Designing a nanobody against an anti-sigma factor antagonist

The target is an anti-sigma factor antagonist from Desulfomonile tiedjei: MDSKEESELMEVERMDGVTIVHADERLDASMAPKLKSLIKELAQEQGVKLVLNLQKTRLIDSSGCGELVAALKTVFKNHGDMKIANPTPQANALFQLTRLHRILDIHESLESAVKSFQ

The starting nanobody, numbered sequentially along its chain, is: QVQLQESGGGLVQAGGSLRLSCTTSGLTFDIKRLSWFRQAPGEEREFVGAILVGLDITDYADSVKGRFTISRDNAKNTFYLQMNSLKTEDTAVYYCAASLRSGGRTDERNDYWGQGTQVTVSS

All structures and outcomes here are a structural model's predictions, unverified by experiment.

1. Would the nanobody substitutions R105L and R109K, both in CDR3, help or hurt the predicted interaction? Result: Hurt. Leu105 adds the target's Phe76 to its contact with His79, and Lys109 gains a hydrogen bond to the target's Gln118 backbone. However, binder Gly104 loses its backbone bond to target Gly80, and binder Ser102 leaves target Leu72, which may outweigh the gains. The starting design remains the baseline, the best so far.

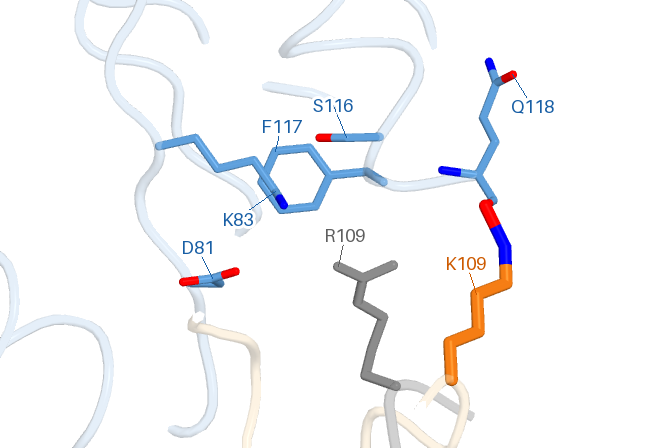
R109K near target Ser116, Phe117 and Gln118, with the old side chain gray, the new one orange and target residues blue. Each close-up shows one of several predicted models, with close polar atoms joined by dashes; the text follows the consensus of the predictions, so the two can differ.

2. Is the I57R, G104Y mutant predicted to bind more tightly or more loosely than the baseline? Result: Far more loosely. The model cannot place it reliably. In the baseline, CDR2's Ile57 rests against Lys73 and Phe76 on a target helix. Arginine could bring repulsion there, while tyrosine could strain the loop at binder Gly104.

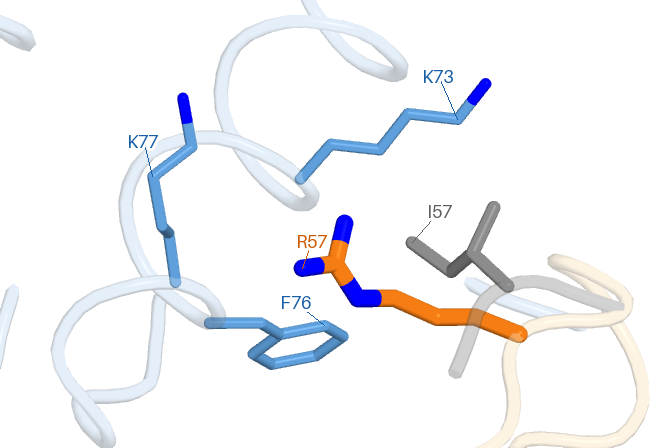
I57R beside target Lys73, Phe76 and Lys77.

3. Is predicted binding gained or reduced with L55E, S102Q, G104S and R109D? Result: Greatly reduced. No dependable complex emerges. Binder Leu55 normally covers the target's Val69, Lys73 and Ile103, a largely greasy patch that may resist a carboxylate. Binder Ser102's hydrogen bond to target Asp81 is also at stake, so the cause stays open.

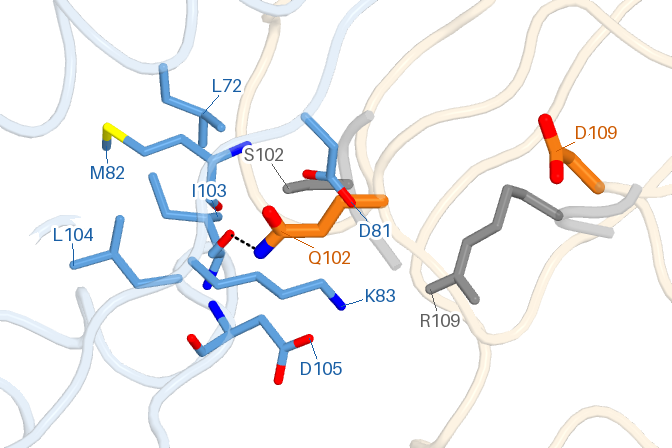
S102Q and R109D with target Leu72, Asp81, Met82 and Lys83.

4. Would D59L, G103F, R105Y and R109L help or hurt in the model? Result: Hurt badly. The binding position becomes uncertain. Leucine cannot reproduce binder Asp59's side-chain hydrogen bond to target His79, and phenylalanine may crowd the spot where binder Gly103's backbone bonds to target Asp81.

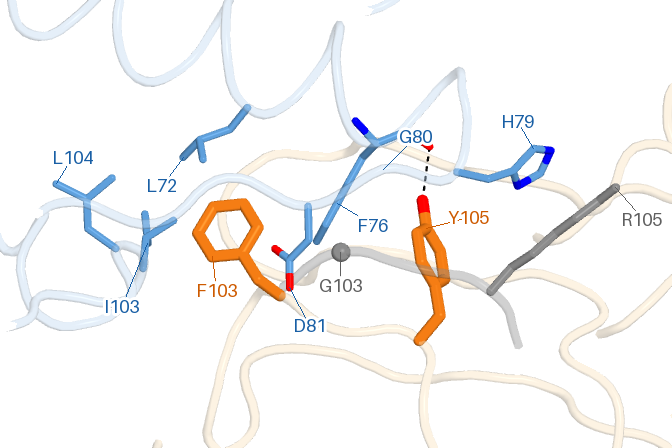
G103F and R105Y near target Phe76, His79, Gly80 and Asp81.

5. Should we expect tighter or looser binding from L52I? Result: Much looser. The model finds no convincing fit. CDR2's Leu52 lies against the target's Leu72 and Phe76. Isoleucine is similarly hydrophobic but branches nearer the backbone, a shape that may fit poorly among this baseline's other residues.

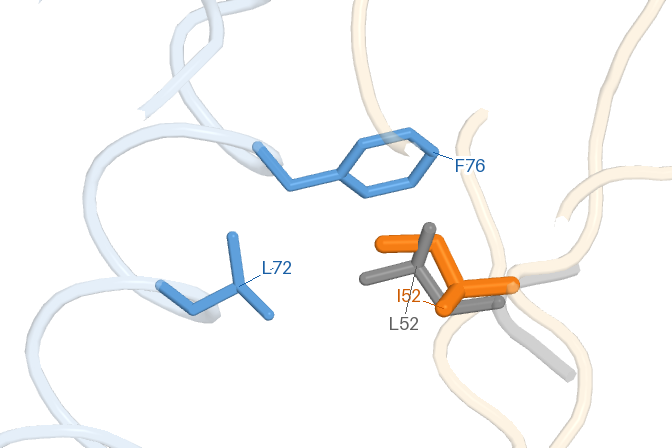
L52I beside target Leu72 and Phe76.

6. Is modelled binding gained or reduced with I57T and R105M? Result: Gained. Thr57 keeps isoleucine's contacts with target Lys73 and Phe76 and adds Lys77. Met105 touches target His79 as arginine did, and binder Asp59 now packs there too. A small polar side chain may suit the two lysines, though either substitution could be responsible. Both enter the baseline.

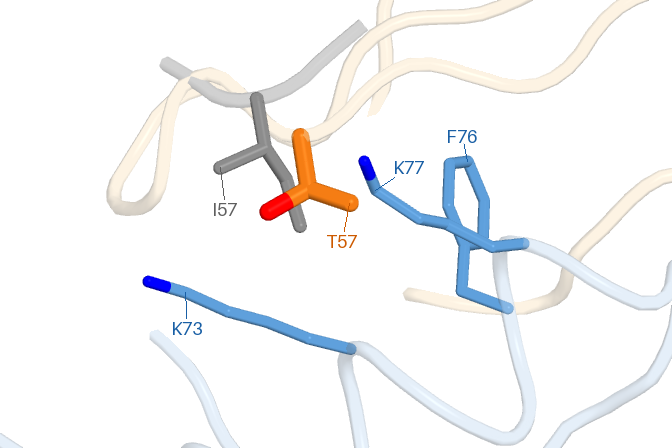
I57T beside target Lys73, Phe76 and Lys77.

7. Would L52Y, G54F, G103P and G104M help or hurt predicted binding? Result: Hurt severely. No trustworthy arrangement appears. Tyrosine may be too large for binder Leu52's place against target Leu72 and Phe76, and replacing three glycines restricts both CDR2 and CDR3.

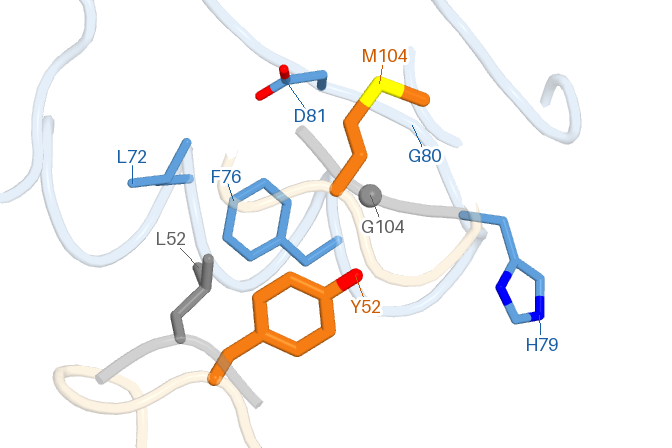
G104M and L52Y near target Leu72, Phe76 and Gly80.

8. Is the L52F, T57S, T106Q, R109Y mutant expected to bind more tightly or more loosely? Result: Far more loosely. Its placement is unreliable. In the baseline, binder Thr106 touches target Gly47 and bonds to the His79 backbone, while binder Arg109 bonds to the backbone of target Ser116 and Gln118. Disturbing these could matter, as could another aromatic ring at binder position 52.

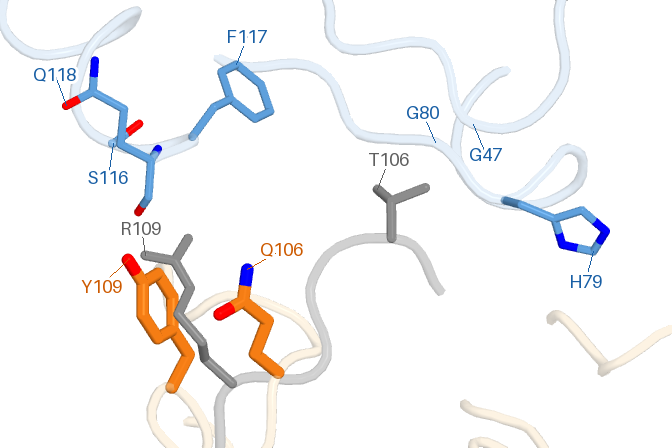
R109Y and T106Q laid onto the earlier design's pose, with target Gly47, His79, Ser116 and Gln118.

9. Is computed binding gained or reduced with A50G, L55I, T58Y and R109E? Result: Sharply reduced. Ile55 keeps leucine's partners, and binder positions 50 and 58 only graze the target before and after. Glu109, however, gives up arginine's hydrogen bonds and sits near the target's Asp81. Repulsion between the two acids is a plausible contributor.

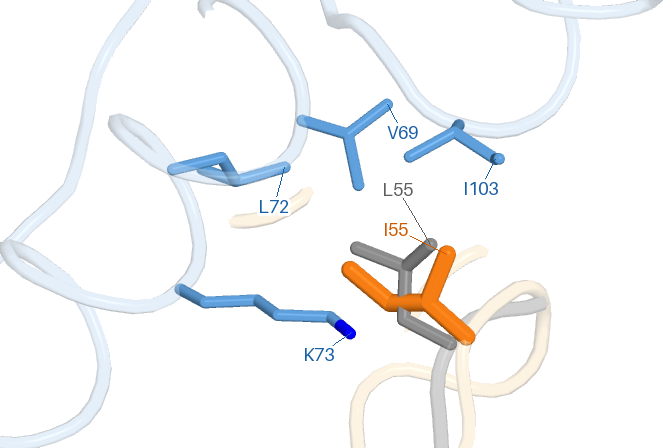
L55I with target Val69, Leu72, Lys73 and Ile103.

10. Would K32R, R33T, R101T and M105S help or hurt the modelled interaction? Result: Help. In CDR1, Lys32 merely leaned on target Arg102 and Ile103, whereas Arg32 hydrogen-bonds to the backbone of target His101 and Leu104. Thr33 sits more closely against target Phe76, while Thr101 and Ser105 make only light contact. Arginine's several hydrogen-bond donors may help, but the credit cannot be divided. All four join the baseline.

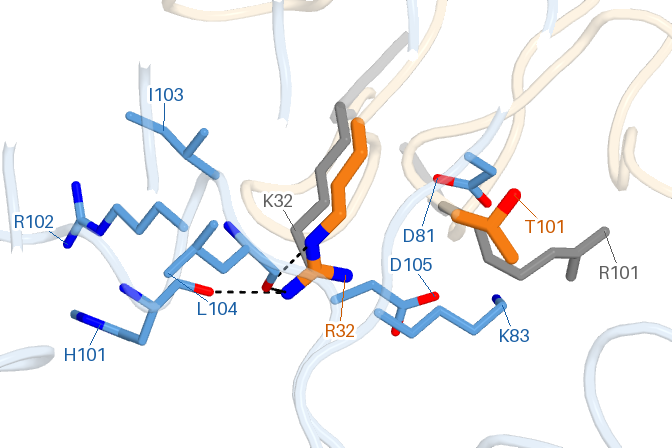
K32R and R101T with target Asp81, His101, Leu104 and Asp105.

11. Does I51V make predicted binding tighter or looser? Result: Neither; it is about the same. Both side chains only brush the target's Phe76, so trimming this CDR2 residue probably costs little. The baseline keeps Ile51.

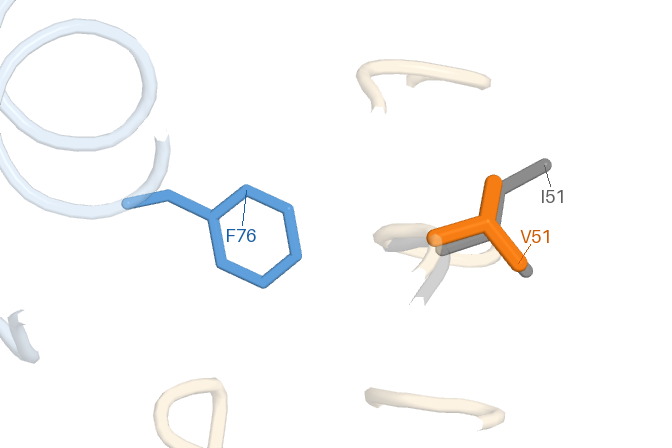
I51V near target Phe76.

12. Is predicted binding gained or reduced with G103P? Result: Neither; it is roughly unchanged. The nanobody shifts, and position 103 trades its backbone hydrogen bond with target Asp81 for one with Gln96. Binder Ser102 also loses its bond to Asp81, while binder Arg32 forms a salt bridge with that acid. These changes may cancel, and Gly103 stays.

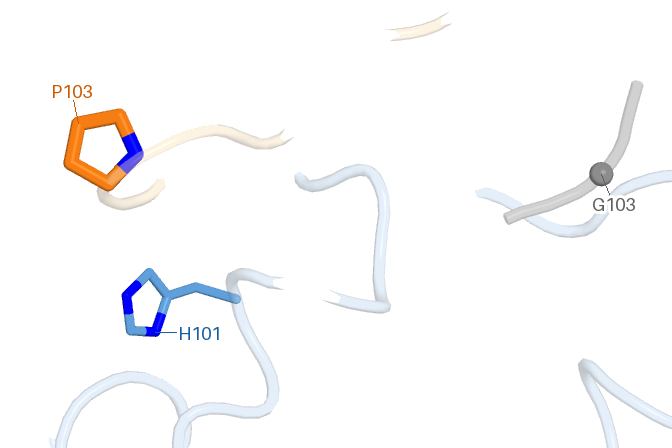
G103P and target His101, with the old binder laid onto the new pose.

13. Would S102P help or hurt in the model? Result: Hurt considerably. Binder Ser102 hydrogen-bonds to Asp81 and the Met82 backbone on a target strand. Proline still touches target Leu72 and Asp81 but makes neither bond. It has no hydroxyl or backbone NH and stiffens the loop, which probably explains the loss.

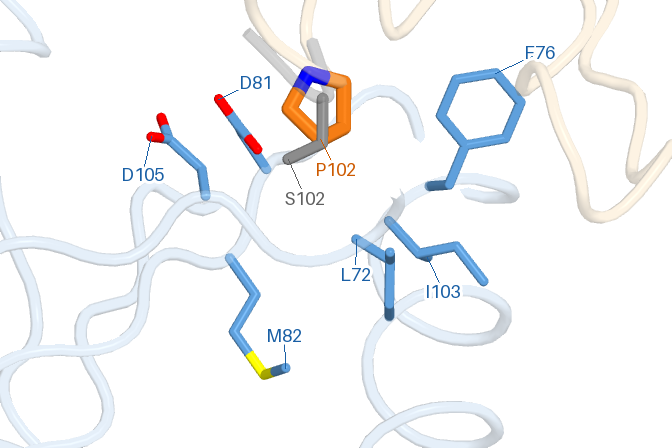
S102P with target Leu72, Asp81 and Met82.

14. Is the G103V mutant predicted to bind more tightly or more loosely? Result: More loosely. Val103 keeps the backbone bond to target Asp81 and adds packing against it and Phe76. As with Pro103, binder Arg32 gains the Asp81 salt bridge while binder Ser102 loses its bond there. The contacts do not explain why valine fares worse.

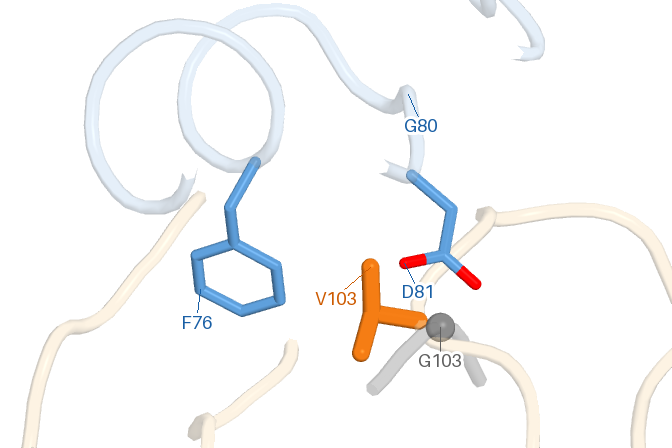
G103V with target Phe76, Gly80 and Asp81.

15. Is modelled binding gained or reduced with L52I on the current baseline? Result: Gained. Ile52 touches the same target residues, Leu72 and Phe76. Elsewhere, binder Arg32 exchanges its bond to target Leu104 for one to the Ile103 backbone and a salt bridge with Asp81, which binder Ser102 releases. Framework Asp62 also bonds to target His79. This substitution did badly in mutant 5, so its value evidently depends on changes made since. Ile52 enters the baseline.

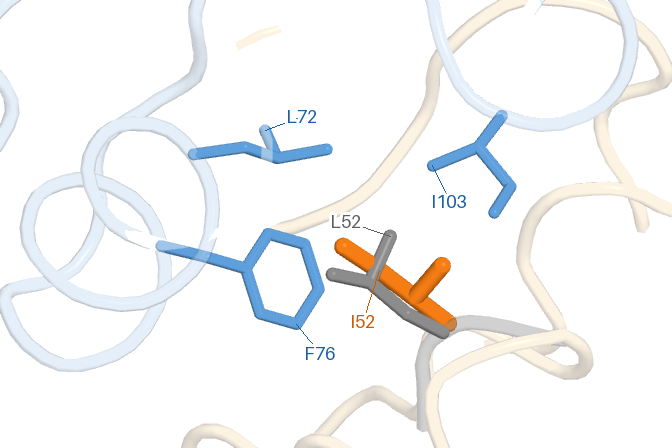
L52I with target Leu72, Phe76 and Ile103.

16. Would I52L and T57S help or hurt predicted binding? Result: Hurt greatly. Leu52 retains its partners, but Ser57, lacking threonine's methyl group, no longer packs against target Lys73 and Lys77. Binder Arg32 loses its salt bridge, and binder Leu55 leaves target Leu72. Undoing the previous gain and thinning the helix contact probably both count.

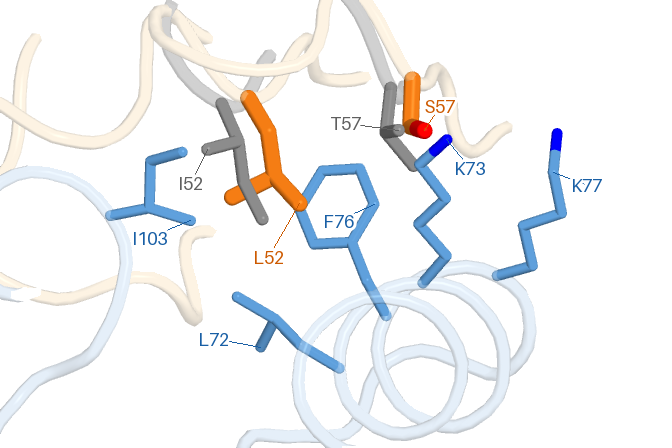
I52L and T57S with target Leu72, Lys73, Phe76 and Lys77.

17. Should the D59K, T101S mutant be expected to bind more tightly or more loosely? Result: More loosely. Lys59 loses aspartate's hydrogen bond to target His79 and its contact with Lys77, where a positive charge may be unwelcome. Ser101 gains a bond to target Asp81, but the nanobody shifts and binder Arg32's salt bridge disappears. Neither substitution is kept.

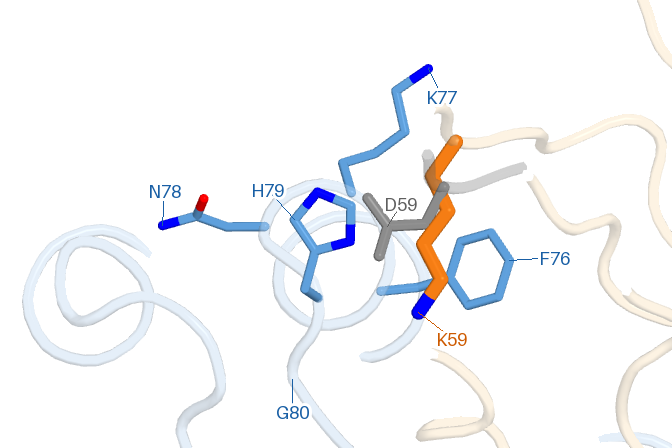
D59K near target Phe76, Lys77 and His79.

The best design is mutant 15, which carries K32R, R33T, L52I, I57T, R101T and R105S and is predicted to bind far better than the starting nanobody: QVQLQESGGGLVQAGGSLRLSCTTSGLTFDIRTLSWFRQAPGEEREFVGAIIVGLDTTDYADSVKGRFTISRDNAKNTFYLQMNSLKTEDTAVYYCAASLTSGGSTDERNDYWGQGTQVTVSS

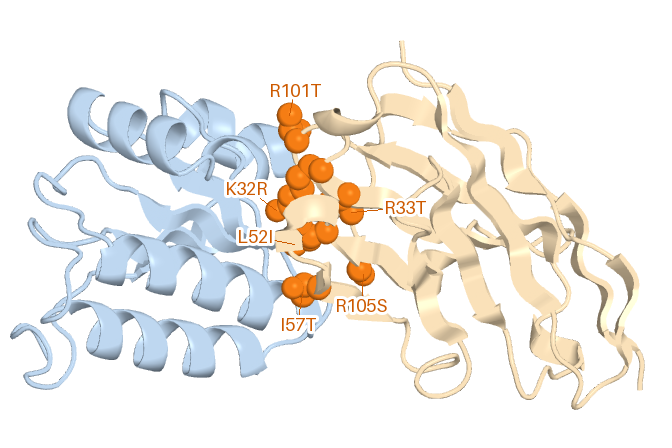
The final complex, with the target pale blue, the binder pale orange and side chains that differ from the start as orange spheres.

The predictions favor compact hydrophobic residues against the target's helix: binder Ala50 and Ile52 at Phe76, with Ile52 also meeting Leu72, and Leu55 across Val69, Leu72, Lys73 and Ile103. Isoleucine at 52 is favored only alongside the other retained substitutions. Threonine at binder position 57 suits the target's Lys73 and Lys77.

Around that core, the predictions favor complementary polar groups. Binder Arg32 pairs with target Asp81 and the Ile103 backbone, binder Asp59 and Asp62 hydrogen-bond to target His79, and binder Asp107 pairs with target Lys83. Small Ser105 and Thr106 in CDR3 lie against the target loop carrying His79 and Gly80.

The predictions argue against proline at binder position 102 and valine at 103. Less certainly, since these came with other substitutions, they disfavor aromatic rings at 52, arginine or serine at 57, lysine at 59, acids at 55 or 109, and replacing Gly104.